Side-chain swaps in a minibinder for an anti-sigma factor antagonist

The target is an anti-sigma factor antagonist from Mycobacteriaceae.

Target sequence: MQSLEVEHEVRGDAILVSVKGDVDSLSVDALNTHLAKARDDALGQSSHLVVVDLSGVTYFGSAALNAVLSCYEDGAADGTVVVLVADQPYVLQPIEITRLDHVLQTHPTVEQALMRNGHDRDGRLTDGDGRTPR

Starting binder sequence: MELSEEEREVKEELREIWKNLKPEDVKEFVKMLKERLEEGKLSEEEVYQEVAEYAFLFITFTDDLSDEEKQEIIELFDEVAEKVLGED

Here is the predicted structure of the unmutated complex.
């Protein structure tokens, strides 16, 4: 059984949430708790950006998708931008098949997510207002 | 209590995604679950549970659905799942 591990930290002008292991209906409450805290902490950072790094996830089912969608929706309500990092097909495919990639911005690496949504790398992006894809 | 402008825009986008959901999209989704079943990553019971959970996901995030529209989503997922999982 893959235990879920979630950590979050300040990275640049954003909050990075690192997710490892299985996200299922039994473990997802822990993820939701970290995501809520990350959104709150992101309001103290200049970009208002939360990067959810899913590259360490080993199971991504409906509970996981629900959690990231709820986080994205709650971010829109409270003024935070939520983006994802994933490169494995079993995370990307559920998002793409359900057409949720129109609302959930995904990047292959944390560095790319920060560059495209923050301004600490010569701010090509807006001040972290990621209401629309770039 | 009113939703924020941004929250309402997200809910509208999700509703448009649902309104454009077609049997072929649901078929592709169930095929993904069937592949995981064939790889031994899911049991047959878990596949049916995931189908139901995904239908509920769309109902939950798509505000203003009538009870009839919710039932249509459930029936669409169930019908496609039975067809796809029943094929050899």
């Amino acid at each position: 059984m893959q235990s879920l591990e979630v950590e979050h930290e300040v990275r640049g002008d954003a909050i990075l949430v690192s997710v490892k292991g299985d996200v299922d209906s039994l473990s997802v409450d822990a993820l939701n708790t970290h995501l809520a805290k990350a959104r709150d902490d992101a309001l103290g950072q200049s970009s208002h950006l939360v990067v959810v790094d899913l590259s360490g996830v080993t199971y991504f089912g409906s509970a996981a998708l629900n959690a990231v969608l709820s986080c994205y929706e709650d971010g829109a309500a409270d003024g935070t931008v939520v983006v994802l990092v994933a490169d494995q097909p079993y995370v990307l495919q559920p998002i793409e098949i359900t057409r949720l990639d129109h609302v959930l911005q995904t990047h292959p690496t944390v560095e790319q997510a920060l560059m495209r949504n923050g301004h600490d790398r010569d701010g090509r992006l807006t001040d972290g207002d990621g209401r629309t894809p770039r | 209590m009113e939703l924020s402008e941004e929250e309402r825009e997200v809910k509208e986008e999700l509703r448009e995604i649902w309104k454009n959901l077609k049997p072929e999209d649901v078929k592709e989704f169930v095929k993904m679950l069937k592949e995981r079943l064939e790889e031994g990553k899911l049991s047959e019971e878990e596949v049916y549970q995931e189908v139901a959970e995904y239908a509920f996901l769309f109902i939950t995030f798509t505000d203003d659905l009538s009870d009839e529209e919710k039932q249509e989503i459930i029936e669409l997922f169930d019908e496609v799942a039975e067809k796809v999982l029943g094929e050899d």

All structures and outcomes here are computed predictions, and none has been tested by experiment.

Does Phe29Tyr + Leu57Ala in the binder cost us anything in binding to the target?

Result: Yes, predicted binding weakens, and the starting design remains the incumbent. Binder Phe29, in helix 2, rests against target Ile97 and Thr98, while Leu57, in helix 3, meets target Leu65, Asn66 and Leu69. The variant has no reliable placement on the target. Tyrosine may bring a hydroxyl into a greasy spot, and alanine may leave a gap, but the two effects cannot be separated.

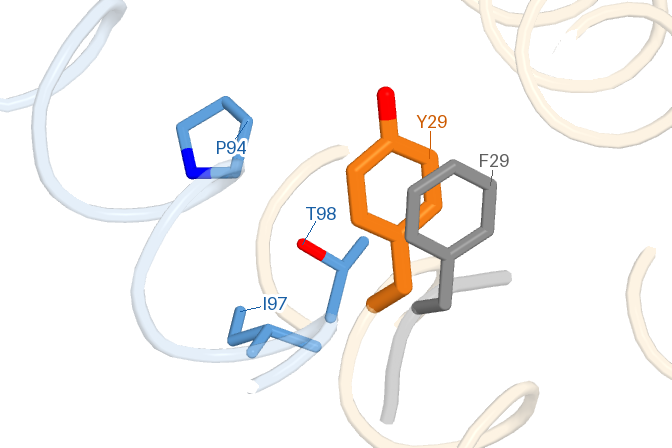
Phe29Tyr near target Pro94, Ile97 and Thr98, with the old side chain gray, the new one orange and target residues blue. The close-ups each come from a single predicted structure, whose polar contacts are dashed; the discussion ignores those that don't recur across predictions.

True or false: Glu6Trp + Val10Thr + Glu28Asp would boost the binder's affinity for the target.

Result: False; predicted affinity goes down. In the incumbent, Glu6 and Val10 of helix 1 lie against target Ala76 and Tyr72, and Glu28 of helix 2 against target Ile97. The variant's position is uncertain. Added bulk at 6, added polarity at 10 or shorter reach at 28 could each disturb the fit.

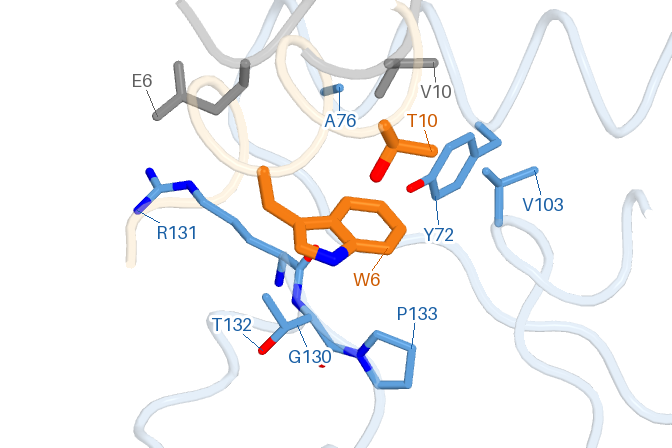
Glu6Trp + Val10Thr laid onto the incumbent's pose, near target Tyr72, Ala76 and Val103.

Is the Arg36Lys + Glu53Asp + Phe58Leu variant going to bind the target worse?

Result: No, it is predicted to bind about equally, and the incumbent stays. Binder Lys36, in helix 2, keeps arginine's contact with target Tyr59 and adds a hydrogen bond to the backbone of target Thr58. In helix 3, Asp53 hydrogen bonds to target Ser62, which glutamate only grazed, and Leu58 meets target Thr98 as phenylalanine did.

The binder also shifts, bringing its Ile17, Phe29 and Met32 against target His102, Pro94 and Tyr90. In exchange, binder Glu7 and Val10 leave target Ala77 and Tyr72, and binder Lys11 loses its salt bridge to target Glu73. The gains and losses seem to cancel.

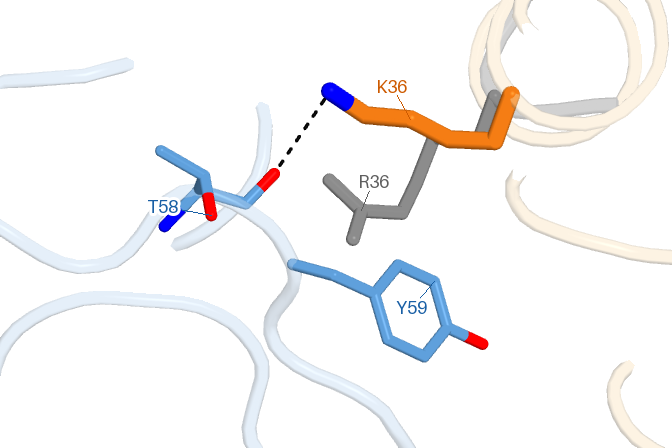
Arg36Lys near target Thr58 and Tyr59, with the old binder laid onto the new pose.

Would Phe29Asn + Leu57Arg + Phe58Trp likely compromise the binder's hold on the target?

Result: Yes, the modelled hold weakens. These binder positions had offered hydrophobic side chains to target Ile97, Thr98, Leu65 and Leu69, and no convincing complex emerges without them. Asparagine and arginine are costly to bury against nonpolar groups, and tryptophan needs more room, so any of the swaps could contribute.

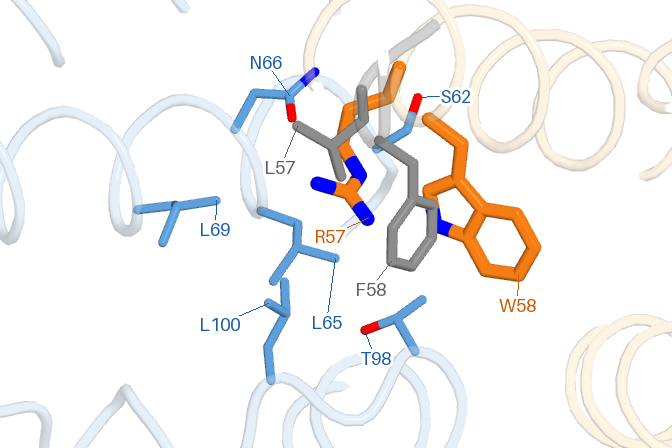
Leu57Arg + Phe58Trp near target Leu65, Asn66, Leu69 and Thr98.

Judge the Glu13Trp + Glu50Ser variant: does binding to the target drop?

Result: Yes, it is predicted to drop, and the variant cannot be placed with confidence. Binder Glu13, in helix 1, only brushes target Tyr72 and Val103. Binder Glu50, in helix 3, hydrogen bonds to target Tyr59 and Ser62, including the serine's backbone. A serine at 50 is probably too short to reach those partners, though the bulky tryptophan may also matter.

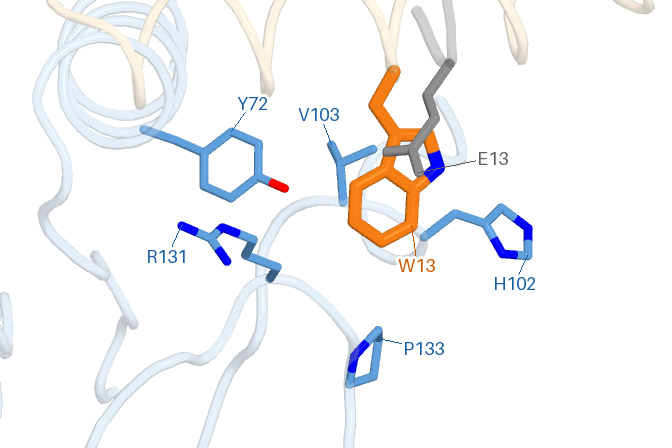
Glu13Trp laid onto the incumbent's pose, near target Tyr72, His102 and Val103.

Does Glu13Asp + Phe58Leu cost us anything in binding?

Result: No cost; predicted binding holds, and the incumbent is kept. Binder Asp13 gives up glutamate's faint contacts, while Leu58 keeps target Thr98 and adds Arg99. The binder shifts so that its Phe29 meets target Pro94 and its Tyr54 hydrogen bonds to the backbone of target Phe60 and Gly61. Binder Glu7, Val10 and Lys11 again lose their partners. Both shifted variants share Phe58Leu, which suggests that the smaller side chain reseats the binder without net benefit.

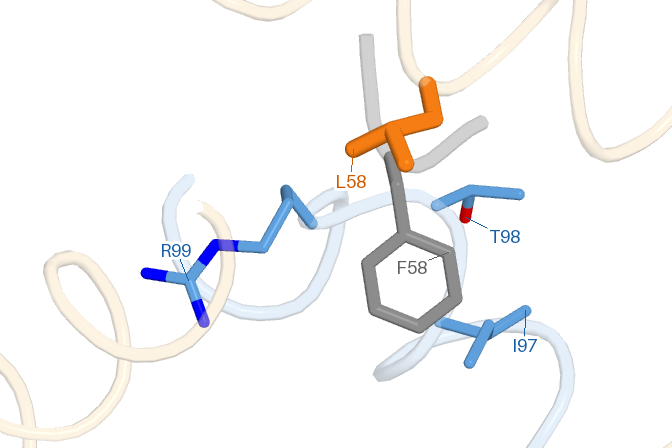
Phe58Leu near target Ile97, Thr98 and Arg99, with the old binder laid onto the new pose.

True or false: Glu35Ala + Tyr48Arg would boost affinity for the target.

Result: True, predicted affinity goes up, and this variant becomes the incumbent. Neither binder position, 35 in helix 2 or 48 in helix 3, has a lasting target contact before or after. Elsewhere, binder Glu50 gains contact with target Gly61 and a hydrogen bond from its own backbone to target Ser62. Binder Glu53 bonds to target Ser25, while binder Tyr54 leaves Ser62. The effect is presumably indirect, perhaps through helix stability or reduced negative charge.

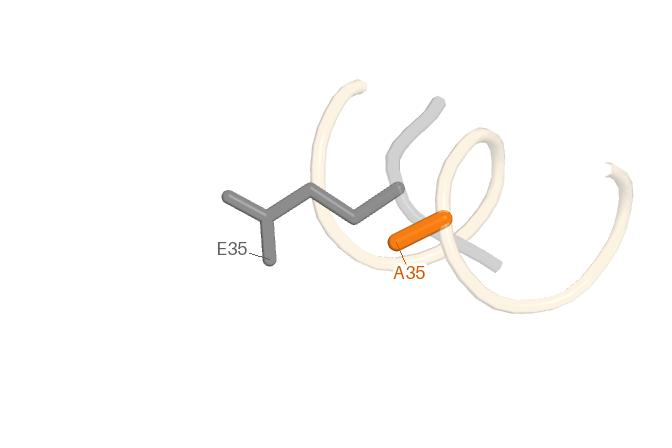
Glu35Ala, with no target residue close enough to be drawn.

Is the Glu50Gln + Tyr54Thr variant going to bind worse?

Result: Yes, far worse in the prediction, with no dependable binding arrangement. Binder Glu50 had bonded to target Tyr59 and Ser62, and Tyr54, a helical turn away, had leaned on target Thr98. Glutamine keeps the length but trades a charged hydrogen-bond acceptor for a neutral amide. Threonine removes a broad ring and suits helices less well. Both changes plausibly undermine this face of helix 3.

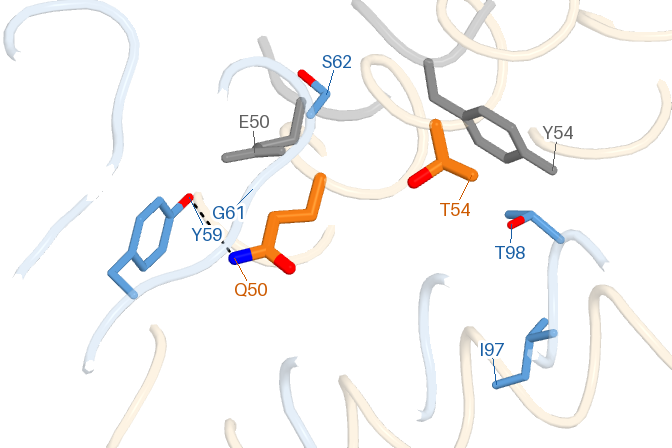
Glu50Gln + Tyr54Thr near target Tyr59, Gly61, Ser62 and Thr98.

Would Lys41Met + Tyr54Phe likely compromise the hold on the target?

Result: Yes, the computed hold loosens. Binder Met41, in a loop, settles against target Tyr90, which lysine hardly reached, and Phe54 keeps tyrosine's contact with target Thr98. However, binder Arg36 leaves target Tyr59, and binder Glu53 loses its bond to target Ser25. The tyrosine hydroxyl may help position the binder, but it is not tested alone.

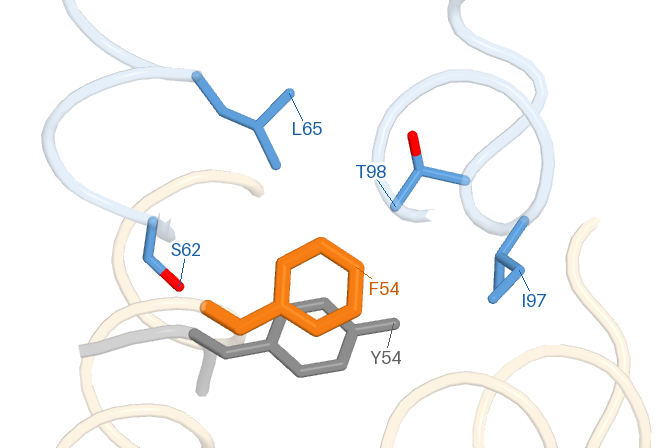
Tyr54Phe near target Ser62, Leu65, Ile97 and Thr98.

Judge the Ile17Asp + Tyr54Asn variant: does binding drop?

Result: Yes, predicted binding drops sharply, and the complex is unresolved. Binder Ile17, in helix 1, had rested on target Arg99, and binder Tyr54 on target Thr98. Aspartate might seem a natural partner for arginine, but an arginine also offers a hydrocarbon stem to lean on. Both swaps replace sizeable packing surfaces with short polar groups, which may explain the loss.

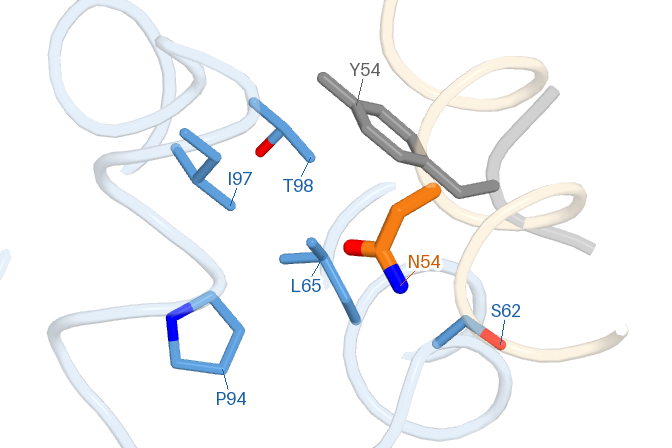
Tyr54Asn near target Ser62, Leu65, Pro94 and Thr98.

Does Glu7Gln + Lys11Arg cost us anything in binding?

Result: No, it gains predicted binding and takes over as the incumbent. In helix 1, binder Glu7 had touched only target Ala77. Gln7 keeps that contact, adds target Glu73 and hydrogen bonds to target Asp74. Binder Arg11 preserves lysine's salt bridge to Glu73 and also lies against it. Binder Trp18 gains a bond to the backbone of target Thr98, while the Glu53 bond to target Ser25 disappears. A neutral amide and a cation plausibly suit this acidic patch, though the credit belongs to the pair.

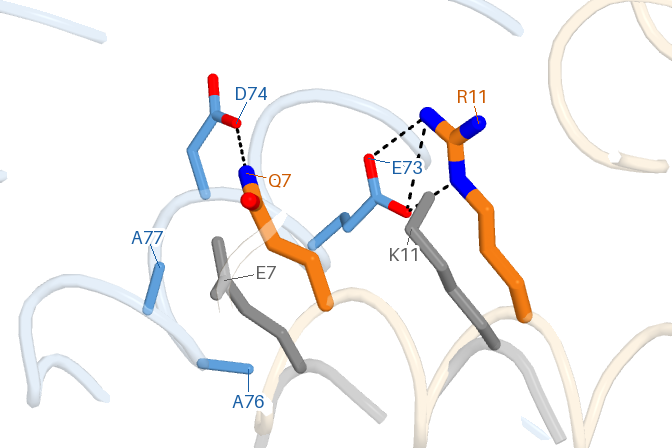
Glu7Gln + Lys11Arg near target Glu73, Asp74, Ala76 and Ala77.

True or false: Gln7Met + Glu50Leu + Leu57Ile would boost affinity for the target.

Result: False; predicted affinity falls steeply, and no trustworthy pose remains. Methionine cannot reproduce binder Gln7's hydrogen bond to target Asp74, and leucine cannot supply Glu50's side-chain bonds to target Tyr59 and Ser62. Isoleucine at 57 branches closer to the backbone and may fit target Leu65 and Asn66 less well. Greasy groups facing polar partners are a likely cause.

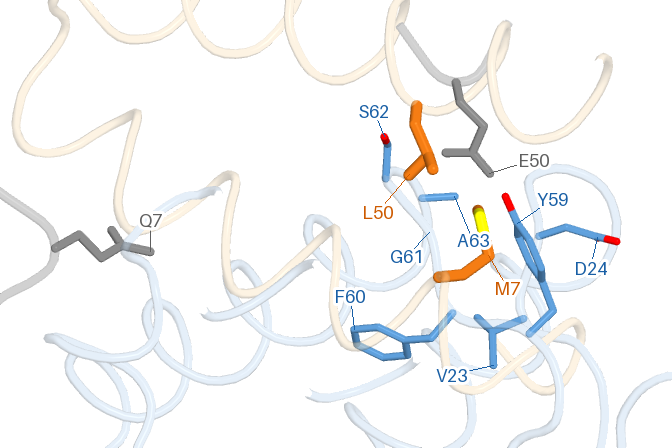
Glu50Leu + Gln7Met laid onto the incumbent's pose, with target Tyr59, Phe60, Gly61 and Ser62 among the residues drawn.

Is the Trp18Tyr + Leu42Ile + Tyr54Trp variant going to bind worse?

Result: Yes, it is expected to bind much worse, and its placement is unclear. Binder Trp18, in helix 1, had bonded to the backbone of target Thr98 and touched Leu100. Binder Leu42, in a loop, had met target Tyr59, and Tyr54 had met target Thr98. Each swap keeps the chemical family but changes the shape, which suggests that geometry matters at one or more of these sites.

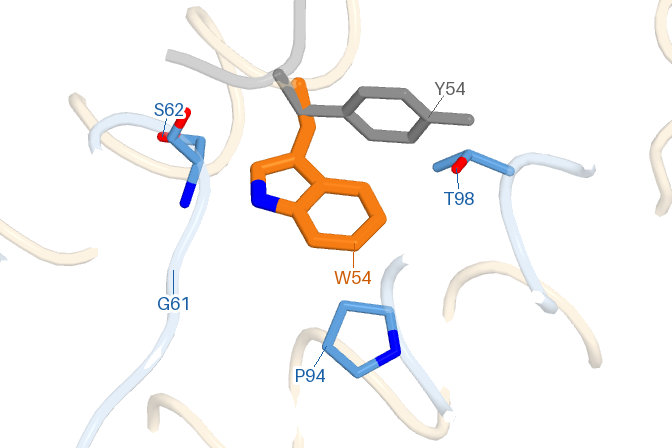
Tyr54Trp near target Gly61, Ser62, Pro94 and Thr98.

Would Asn20Asp + Phe29Ile + Lys41Phe likely compromise the hold on the target?

Result: Unlikely; the modelled hold tightens greatly, making this the new incumbent. Binder Asp20, in a loop, grazes target Arg99, where asparagine had no lasting contact, and may add charge attraction. Ile29 touches only target Ile97, whereas phenylalanine also reached Pro94 and Thr98. Position 41 has no persistent target contact in either design.

Elsewhere, binder Tyr54 gains target Ser62 and Leu65, and binder Phe58 gains Thr98. Binder Arg36 loses target Tyr59 and Phe60, and the bond from Glu50's backbone to target Ser62 goes. A smaller hydrophobic residue at 29 may let the neighboring rings settle, but no swap is isolated.

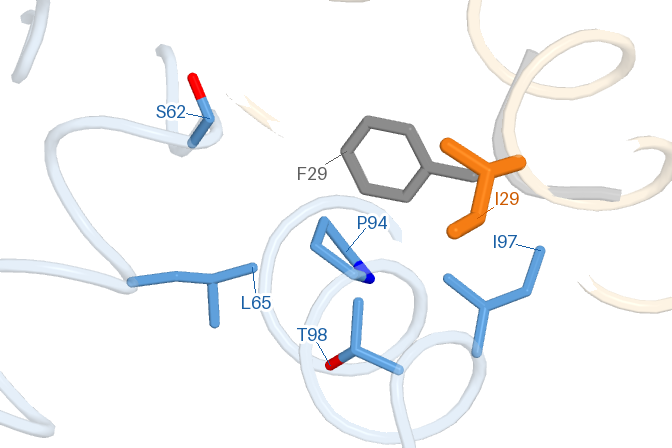
Phe29Ile near target Leu65, Pro94, Ile97 and Thr98.

Judge the Glu6Asp + Asp20Asn variant: does binding drop?

Result: Yes, it drops in the prediction. Binder Asp6 keeps glutamate's contact with target Ala76 and adds Ala77, while Asn20 skims target Arg99 just as aspartate did. The contacts do not explain the decline. Lost charge attraction at 20, or aspartate's weaker preference for helices at 6, might.

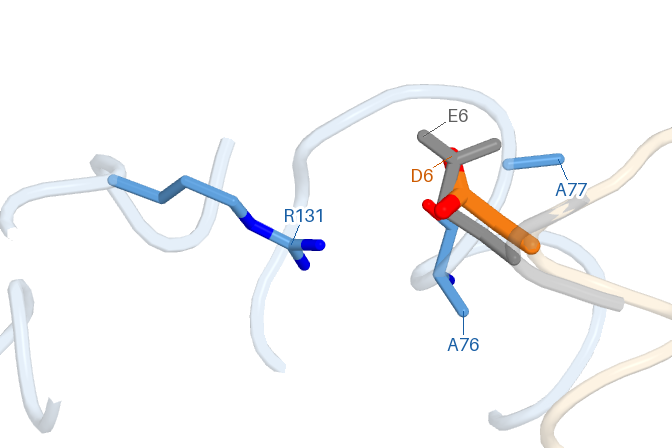
Glu6Asp near target Ala76, Ala77 and Arg131.

Does Glu13Gln + Asp78Glu cost us anything in binding?

Result: No cost; predicted binding is about level, and the incumbent stays. Binder Glu13 lies against target Val103, whereas Gln13 only brushes Tyr72 and Val103. Position 78, in helix 4, has no regular target contact with either residue. Both sites seem to tolerate these mild changes.

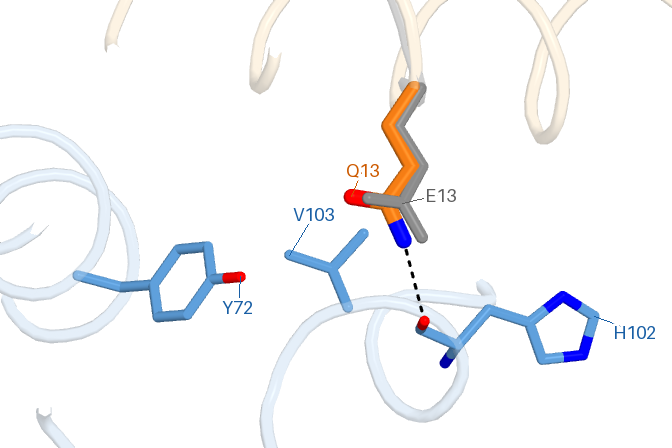
Glu13Gln near target Tyr72, His102 and Val103.

The best design overall carries Glu7Gln + Lys11Arg + Asn20Asp + Phe29Ile + Glu35Ala + Lys41Phe + Tyr48Arg. It is predicted to bind far better than the start, with a confidently modelled interface.

Final binder sequence: MELSEEQREVREELREIWKDLKPEDVKEIVKMLKARLEEGFLSEEEVRQEVAEYAFLFITFTDDLSDEEKQEIIELFDEVAEKVLGED

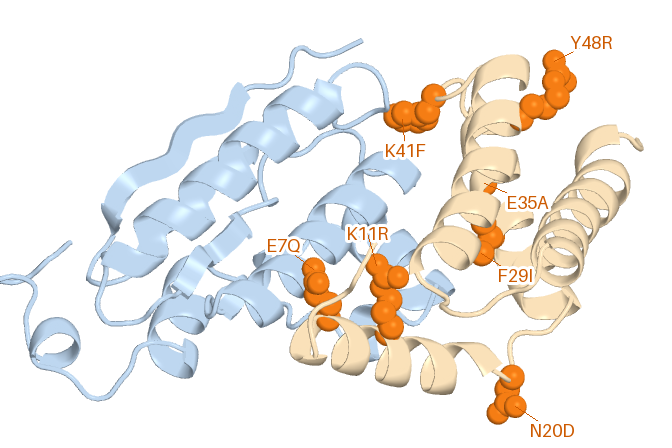
The whole final complex, with the target pale blue, the binder pale orange and side chains that differ from the start as orange spheres.

What does this target want from a binder? The predictions favor a hydrophobic center over target Leu65, Leu69, Ile97, Thr98 and Leu100, supplied by binder Leu14, Trp18, Ile29, Met32, Tyr54, Leu57, Phe58 and Phe61. Position 29 does well with a compact nonpolar residue, and 58 tolerates leucine. Every variant replacing Tyr54 or Leu57 fares worse, although always alongside other swaps.

Around that center, they favor matched polar partners: binder Glu50 for target Tyr59 and Ser62, Gln7 and Arg11 for target Glu73 and Asp74, and Asp25, perhaps helped by Asp20, for target Arg99. Variants replacing Glu50 with serine, glutamine or leucine all lose their pose. Avoid putting small, polar or charged residues into the center, or greasy ones at these hydrogen-bonding sites. An added contact alone is no promise of better predicted binding, and positions that do not touch the target can still matter.